Nanobody recognition of an isochorismatase family protein

The target was an isochorismatase family protein from Nonomuraea, possibly a single domain of it, and the binder was a nanobody of 118 residues. All structures and binding outcomes described here came from a model, and none was measured.

Target sequence: MPLPAIPHYDMPAALAASAVHWSPQRDRAALLVHDMQNYFLRPFEGDRVLGALLANVHALRQACAEHGIPVIYSRQAGSQSAGERGLTAEFWGPGMSDSPADTAIPEAIAPRPGDHEVIKRRYSAFHDSTLRQLLTDLDRDQLIICGVYAHIGIQQTAADAMQHDLPPFVVADAVADFDRDRHETALRYVGDLFGRVLRAHNVITAFSQQRQARSGAAG

Starting design: QVQLVESGGGLVQAGGSLRLSCAASGSTLSDSIMGWYRQAPGKERELVAAITSDSSVTYYADSVKGRFTISRDNAKNTVYLQMNSLKPEDTAVYYCAAFDTKKIKEYWGQGTQVTVSS

A model of the two together, with the target as the first chain:
């Protein structure tokens, strides 16, 4: 079945407590901007949650760039064959086309030179991708996760991160979903089982208040 | 052909005020999220403020909160940024941007320079 139309909803204000009290650290973190491609943004029928999503993803990316924190983009390839999509096609159909109208990430939050990209094959950004090795190469063990959709790729990526012993942080007001209930339910599951749920402001403030890590370790 | 044109930039003393305007032509802004971005030398472009199509939700960067106000007038196809209590750190080129939520398409202005002297 195709992606559903996503009716207007407001970015959730209330935030259930997480089981853990981890703090994001400038010298451990990497930001994952998850699947913010035009194809996944088009179903939003209004701009209240979408506006907040775009603004908060931008703010996170800018803060990470300012503090030397690696930014990683996940994306899905256009015009995948049935074999490439596997069982995903049974749930979601053929997926996006090769057109930049579908595959592109909005310019305001798009990758810059020096940012990293991984190609997703399934729900988790870790599955059949370079993400795990990339985090090792970057010497980063905390994964800050934003993007779409909270109950699908976001939640599954957080679950995989935890199982790799990589503390995940899902940014509650920098994710979005098919509706408010799925959004809030996904955040609760992450906070109960996989990692820390916090707001974009809390991530940015934490980075601003920490001592700057030295770049270029022993050389 | 959609064009966004910023105006109102200039040189101002610290503590002063400026009002930026962004007028659109070639399309209406009524279905667009509008934003003001800025880029200082050697820094990345950052989102300063954004406003939804019906003005029901606004966003402000922490660095400008309480000092800057975004507003829009859809009848005039224009968005504004009122900048008060300006600081040298606000010095940048300011860009207006529209994100058309129906077409999933972005439009950017050419930018206007704001310089705040200490």
């Amino acid at each position: 079945m195709p992606l559903p139309a996503i009716p207007h909803y407001d970015m959730p204000a209330a935030l259930a407590a997480s089981a853990v009290h981890w703090s994001p650290q400038r010298d451990r973190a990497a930001l994952l901007v998850h699947d913010m491609q035009n194809y996944f943004l088009r179903p939003f029928e209004g701009d209240r949650v979408l506006g907040a999503l775009l603004a908060n993803v931008h703010a996170l990316r800018q803060a990470c760039a300012e503090h030397g924190i690696p930014v990683i983009y996940s994306r899905q390839a256009g015009s995948q064959s049935a074999g490439e999509r596997g069982l995903t096609a049974e749930f979601w159909g053929p997926g996006m086309s090769d057109s930049p109208a579908d595959t592109a990430i909005p310019e305001a939050i798009a990758p810059r030179p020096g940012d990293h990209e991984v190609i997703k094959r399934r729900y988790s950004a870790f599955h059949d991708s370079t993400l795990r090795q990339l985090l090792t190469d970057l010497d980063r063990d905390q994964l800050i996760i934003c993007g779409v959709y909270a109950h699908i790729g976001i939640q599954q990526t957080a679950a995989d991160a935890m199982q790799h012993d990589l503390p995940p942080f899902v940014v509650a007001d920098a994710v979005a979903d098919f509706d408010r209930d799925r959004h809030e339910t996904a955040l609760r599951y992450v906070g109960d089982l996989f990692g820390r749920v916090l707001r974009a402001h809390n991530v940015i403030t934490a980075f601003s208040q920490q001592r700057q890590a030295r770049s270029g370790a022993a050389g | 052909q959609v064009q966004l044109v910023e105006s109102g930039g200039g040189l101002v003393q610290a503590g002063g005020s400026l009002r930026l305007s962004c007028a659109a032509s070639g399309s209406t802004l009524s279905d667009s999220i509008m934003g003001w971005y800025r880029q200082a030398p050697g820094k990345e472009r950052e989102l300063v403020a954004a406003i939804t199509s019906d003005s029901s939700v606004t966003y402000y960067a922490d660095s400008v909160k309480g000092r800057f106000t975004i507003s829009r007038d859809n009848a005039k196809n224009t968005v504004y940024l009122q900048m008060n209590s300006l600081k040298p750190e606000d010095t940048a080129v300011y860009y207006c941007a529209a994100f058309d939520t129906k077409k999933i398409k972005e439009y950017w202005g050419q930018g206007t320079q704001v310089t705040v002297s200490s």

Residues are numbered sequentially along each chain, without an antibody numbering scheme. The starting nanobody lay across a largely helical surface of the target. Its CDR2 gathered around target D47 and R48, with I33 of CDR1 alongside. CDR3 covered target L41, L50 and L54 and reached the loop formed by target P106, E107 and A108. The framework also took part: binder Y37 and L47 rested on target H58, and binder E44 formed a salt bridge with target R112.

Mutant 1. The edit D31S replaced a CDR1 aspartate that had no lasting contact with the target. Predicted affinity was essentially unchanged, and the starting design remained the current lead. The serine made no stable contact either, so the lost charge probably lay too far from the interface to matter.

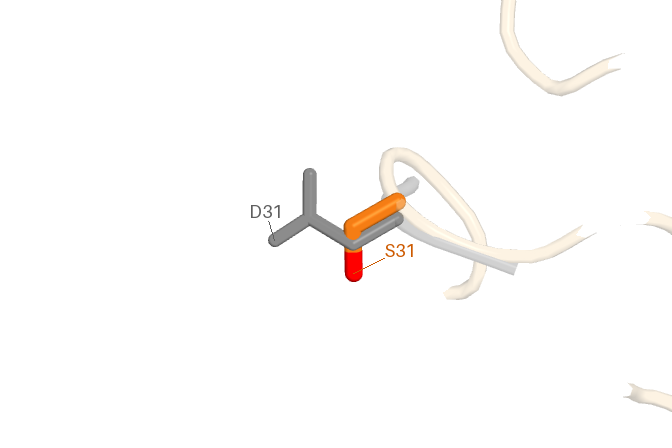
D31S, with no target residue near enough to draw; close-ups show the old side chain in gray, the new one in orange and target residues in blue. The close-ups each come from a single predicted structure, whose polar contacts are dashed; the text follows the consensus of the predictions, so the two can differ.

Mutant 2. D54F removed a CDR2 negative charge that sat close to the like charge of target D47. The edit was predicted to diminish binding. The model could not place the mutant reliably, which left the cause uncertain. Relieving a repulsion might have seemed useful, but target R48 was also nearby, and an aspartate may suit this mixed-charge spot better than a hydrophobic ring.

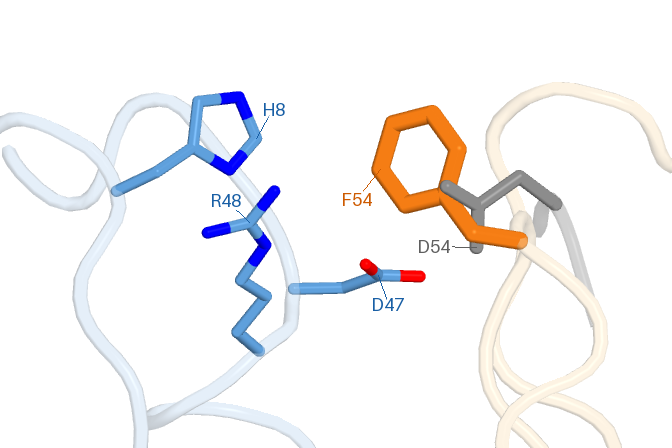
D54F with target H8, D47 and R48.

Mutant 3. S53D changed a CDR2 serine that hydrogen-bonded to target D47 through both its backbone and its side chain. Predicted affinity decreased, and no dependable binding geometry emerged. The edit probably put a repelling carboxylate where D47 had found a hydrogen-bond donor.

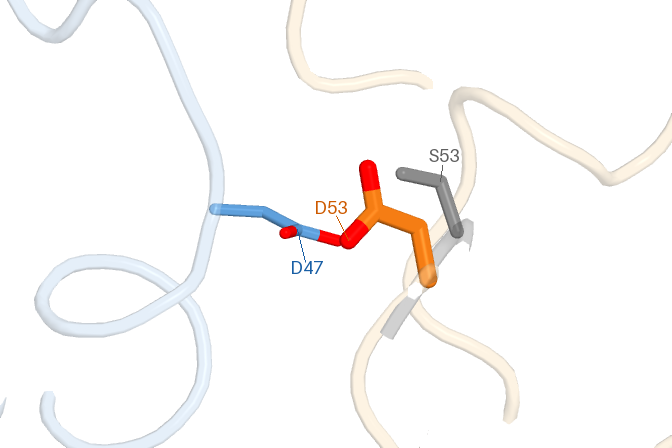
S53D with target D47.

Mutant 4. S53A removed only the hydroxyl from the same serine, the partner of target D47. This too was predicted to diminish binding, and the complex was poorly defined. Since alanine adds neither charge nor bulk, the result suggested that the hydroxyl itself was valuable.

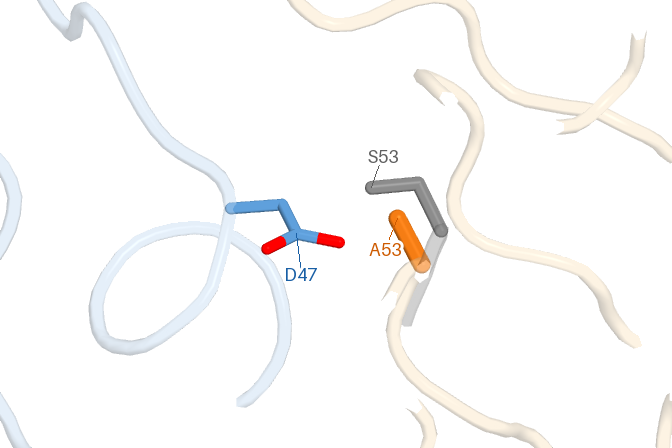
S53A with target D47.

Mutant 5. In CDR3, F99R exchanged a phenylalanine that lay against target L54 and P106 for arginine. A decrease in predicted affinity followed. The mutant's placement was uncertain, but a charged group would be expected to fare badly among these nonpolar side chains, which cannot replace the water it gives up.

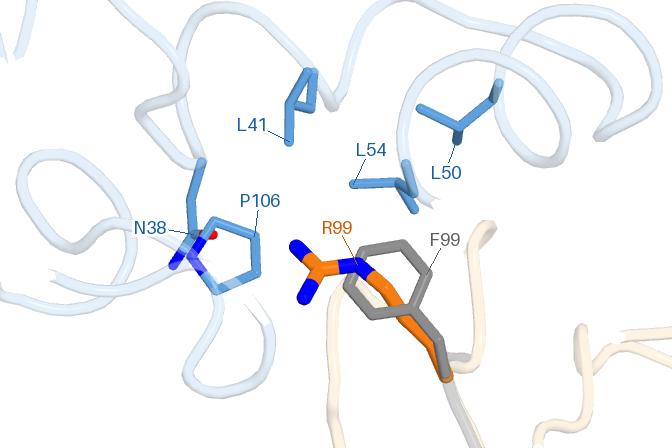
F99R laid onto the earlier design's pose, with target N38, L41, L50, L54 and P106.

Mutant 6. D54S and Y59R were made together in CDR2. The aspartate had been near target D47, and the tyrosine had rested on target A55. Predicted affinity decreased, without a trustworthy pose to interpret. Losing the acid, losing the ring's contact with the helix, or both could have been responsible.

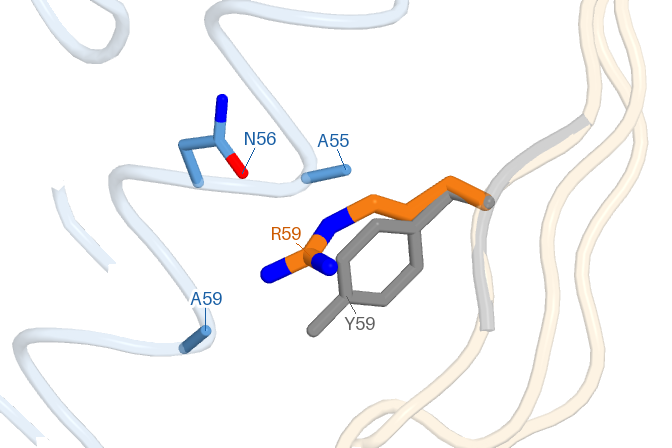
Y59R laid onto the earlier design's pose, with target A55, N56 and A59.

Mutant 7. I33G deleted a CDR1 side chain that touched target D47, L50 and G51, while D54N neutralized the aspartate near target D47. The pair was predicted to diminish binding, and the model settled on no clear arrangement. Glycine may have left a gap, although the loss of D54 could also have contributed.

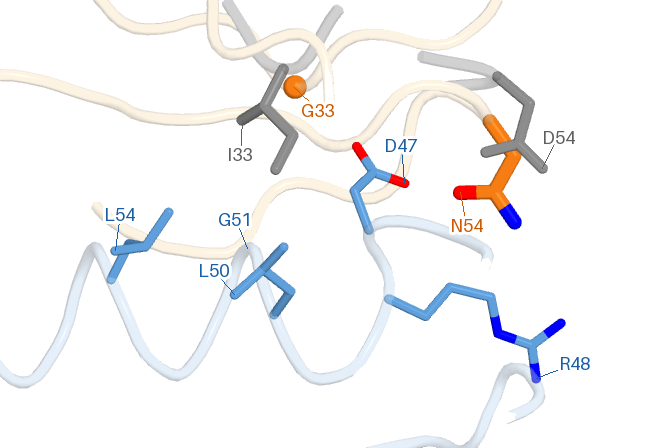
I33G and D54N with target D47, R48, L50, G51 and L54.

Mutant 8. S53N altered the serine bonded to target D47, and I104Y enlarged a CDR3 isoleucine nestled against target N38, L41 and R42. Predicted affinity fell, and the docking was again unreliable. Either larger side chain might have crowded its site, but their effects could not be separated.

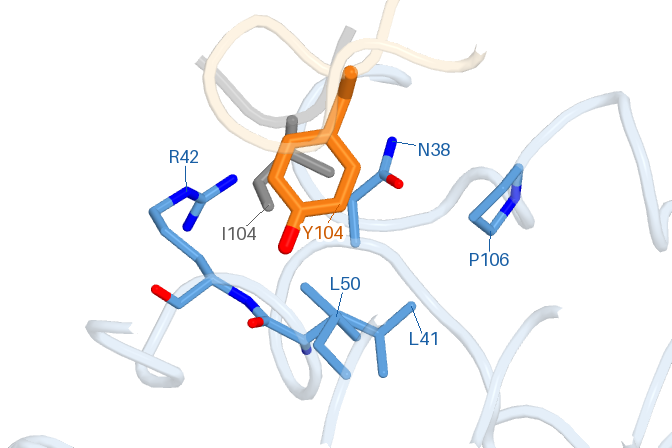
I104Y with target N38, L41, R42, L50 and P106.

Mutant 9. E106D shortened a CDR3 glutamate that lay on target P106 and E107 and hydrogen-bonded to the backbone of target E107 and A108, with its charge close to that of E107. Predicted affinity increased, and this mutant became the current lead. Aspartate kept the packing and hydrogen bonds without the close approach of like charges. Reduced repulsion probably explained the gain, which came despite the loss of the salt bridge between binder E44 and target R112.

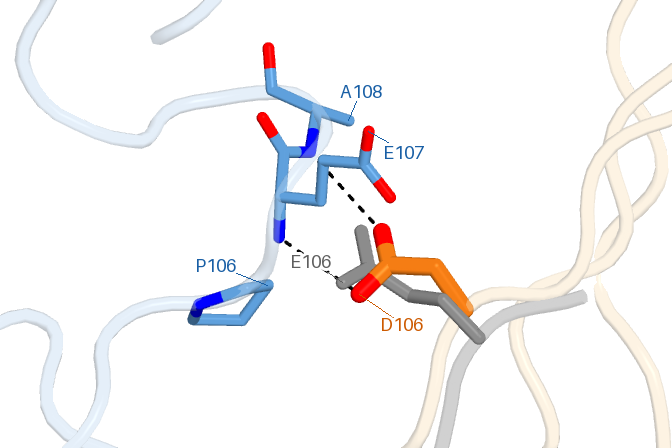
E106D with target P106, E107 and A108.

Mutant 10. F99M put a flexible, nonpolar chain in place of the ring that contacted target L54 and P106. Relative to the new lead, it was predicted to diminish binding. No convincing pose was obtained, but the result hinted that hydrophobicity alone was insufficient and that a flat, rigid ring fitted better.

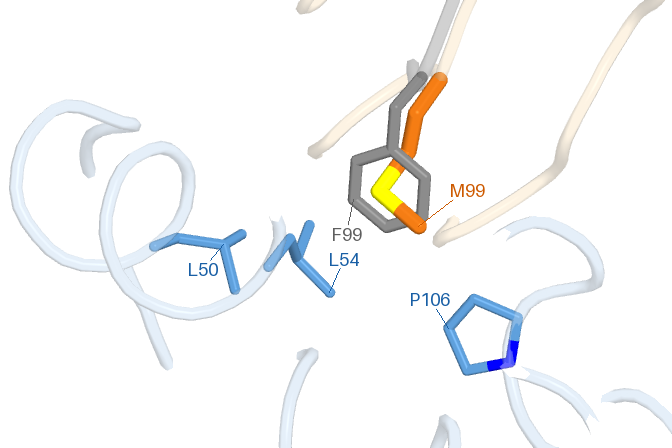
F99M with target L50, L54 and P106.

Mutant 11. F99Y added a hydroxyl to the ring lying on target L54 and P106, and D106P replaced the aspartate bonded to the backbone of target E107 and A108. Predicted affinity decreased sharply, and the binding mode was unresolved. The hydroxyl may have been buried without a partner, or proline may have distorted CDR3. Neither edit was tested alone.

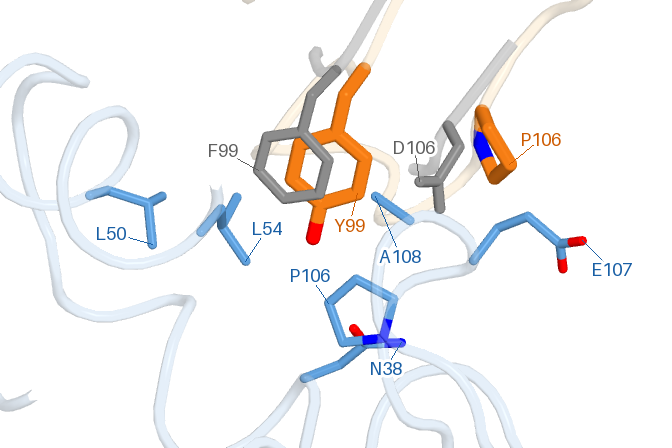
F99Y and D106P with target N38, L50, L54, P106, E107 and A108.

Mutant 12. T52N changed a CDR2 threonine that touched target D47, and F99W enlarged the ring on target L54 and P106. Predicted affinity held about level, so the E106D mutant stayed the current lead. Asparagine added a hydrogen bond to D47, tryptophan extended to target L41 and L50, and binder Y59 reached target A59. However, binder E46 and D106 now approached the like charges of target E66 and E107, respectively. Gains and penalties may have cancelled.

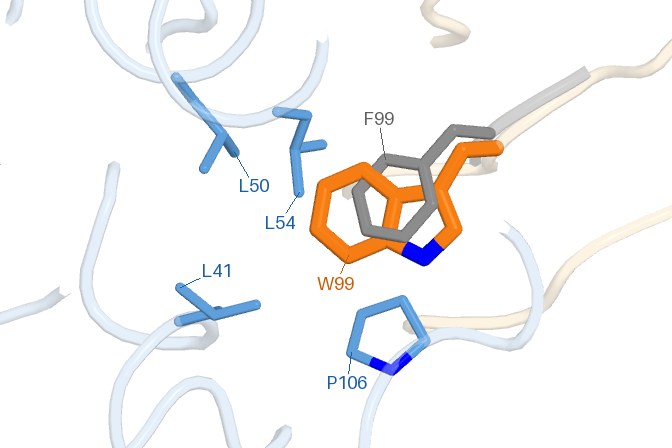
F99W with target L41, L50, L54 and P106.

Mutant 13. Both edits lay in CDR3. T101V replaced a threonine resting on target L50, and D106Y replaced the aspartate that lay on target P106 and E107 and bonded to that loop's backbone. Predicted affinity increased greatly, and both edits passed into the current lead. Valine stayed on L50, while tyrosine gave up the hydrogen bonds and spread over target P106, E107 and A108. Binder E44 regained its salt bridge with target R112, although binder I33 lost contact with target L50 and G51, and binder F99 with target P106. A methyl in place of a hydroxyl plausibly suited the leucine, and an uncharged ring could cover the loop without repelling E107. How the gain divided between the edits was unknown.

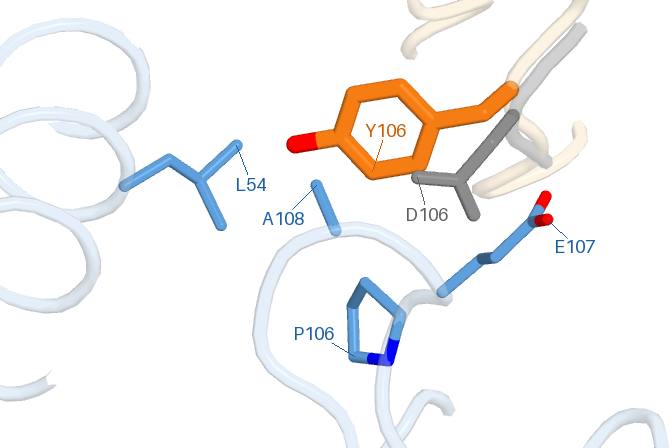
D106Y with target L54, P106, E107 and A108.

Mutant 14. T52L gave the CDR2 position that touched target D47 a longer, nonpolar side chain. The edit was predicted to boost binding and was carried into the current lead. Leucine contacted both target D47 and R48, and binder Y59 gained contact with target A59. Charged residues have nonpolar stems, and leucine probably benefited from lying along them.

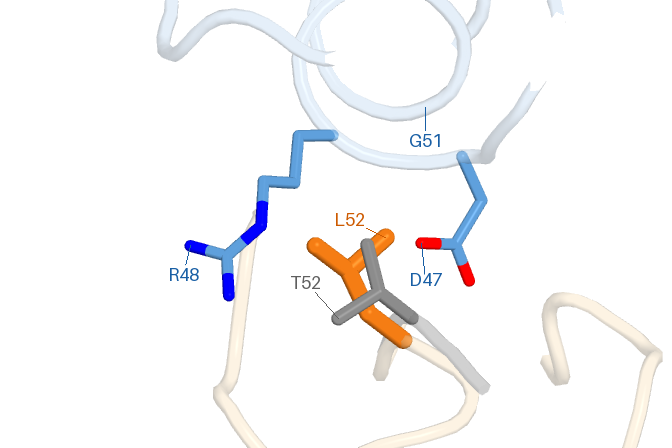
T52L with target D47, R48 and G51.

Mutant 15. S53R replaced the serine hydrogen-bonded to target D47, and T58Y enlarged a CDR2 threonine that only grazed target G51 and A52. Predicted affinity decreased. Arginine nevertheless kept the backbone hydrogen bond and formed a salt bridge with D47, and tyrosine lay on target G51, A52 and A55. Elsewhere, binder Y106 lost contact with target E107. The added bulk may have shifted the nanobody, but the contacts did not clearly explain the decline.

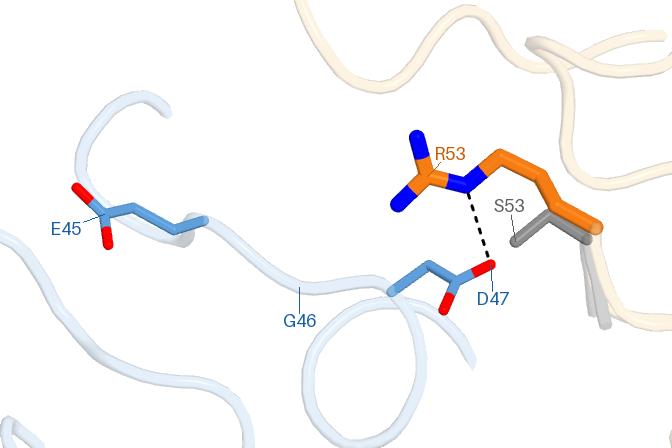
S53R with target E45, G46 and D47.

Mutant 16. L52R put a positive charge in place of the leucine lying on target D47 and R48. It was predicted to diminish binding, and leucine was retained. Arginine kept the packing and hydrogen-bonded to the backbone of both residues, while binder S56, T58 and V101 gained contacts with target R48, G51 and G46, respectively. Its charge, however, sat close to that of R48, and the repulsion probably outweighed these additions.

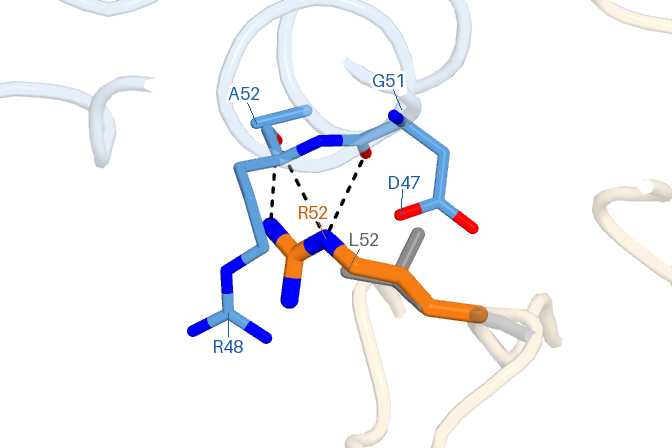
L52R with target D47, R48, G51 and A52.

The best design overall was mutant 14, which differed from the start by T52L, T101V and E106Y, the last reached by way of aspartate. Its predicted affinity was far higher than that of the starting design, and its interface was modelled with confidence. In this complex, binder D54 formed a salt bridge with target R48, binder E44 paired with target R61, and binder W108 hydrogen-bonded to target E107.

Final design: QVQLVESGGGLVQAGGSLRLSCAASGSTLSDSIMGWYRQAPGKERELVAAILSDSSVTYYADSVKGRFTISRDNAKNTVYLQMNSLKPEDTAVYYCAAFDVKKIKYYWGQGTQVTVSS

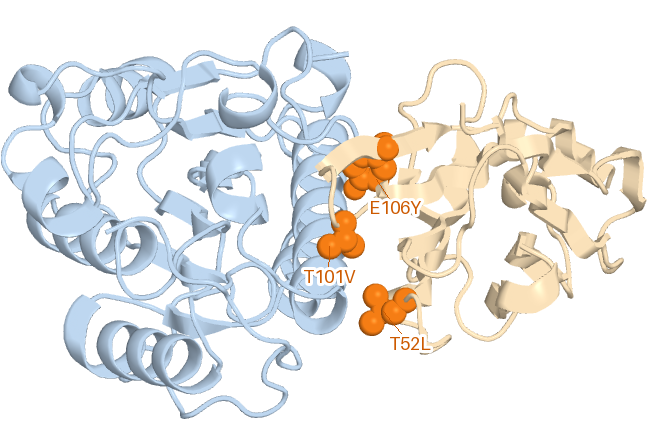
The whole final complex, with the target in pale blue, the binder in pale orange and the side chains that differ from the start as orange spheres.

Around target D47 and R48, the predictions favored a nonpolar leucine at binder position 52, a small hydrogen-bonding serine at 53 and an aspartate at 54. Over target L50 and L54 and the P106 loop, they favored phenylalanine at binder position 99, with valine at 101 and tyrosine at 106, a pair tested only together. Tryptophan at 99 appeared tolerable alongside T52N. Binder I33, Y59 and I104 supplied further packing and were changed only in double mutants, each with lower predicted affinity, while framework Y37 and L47 covered target H58 and went untested.

The predictions argued against replacing S53 or D54, against arginine or methionine at binder position 99, and against combining tyrosine there with proline at 106. They also disfavored a positive charge at 52 beside target R48 and an acid at 106 crowding target E107. Extra hydrogen bonds and salt bridges did not by themselves ensure higher predicted affinity, and the favored design instead combined nonpolar coverage with well-placed polar contacts.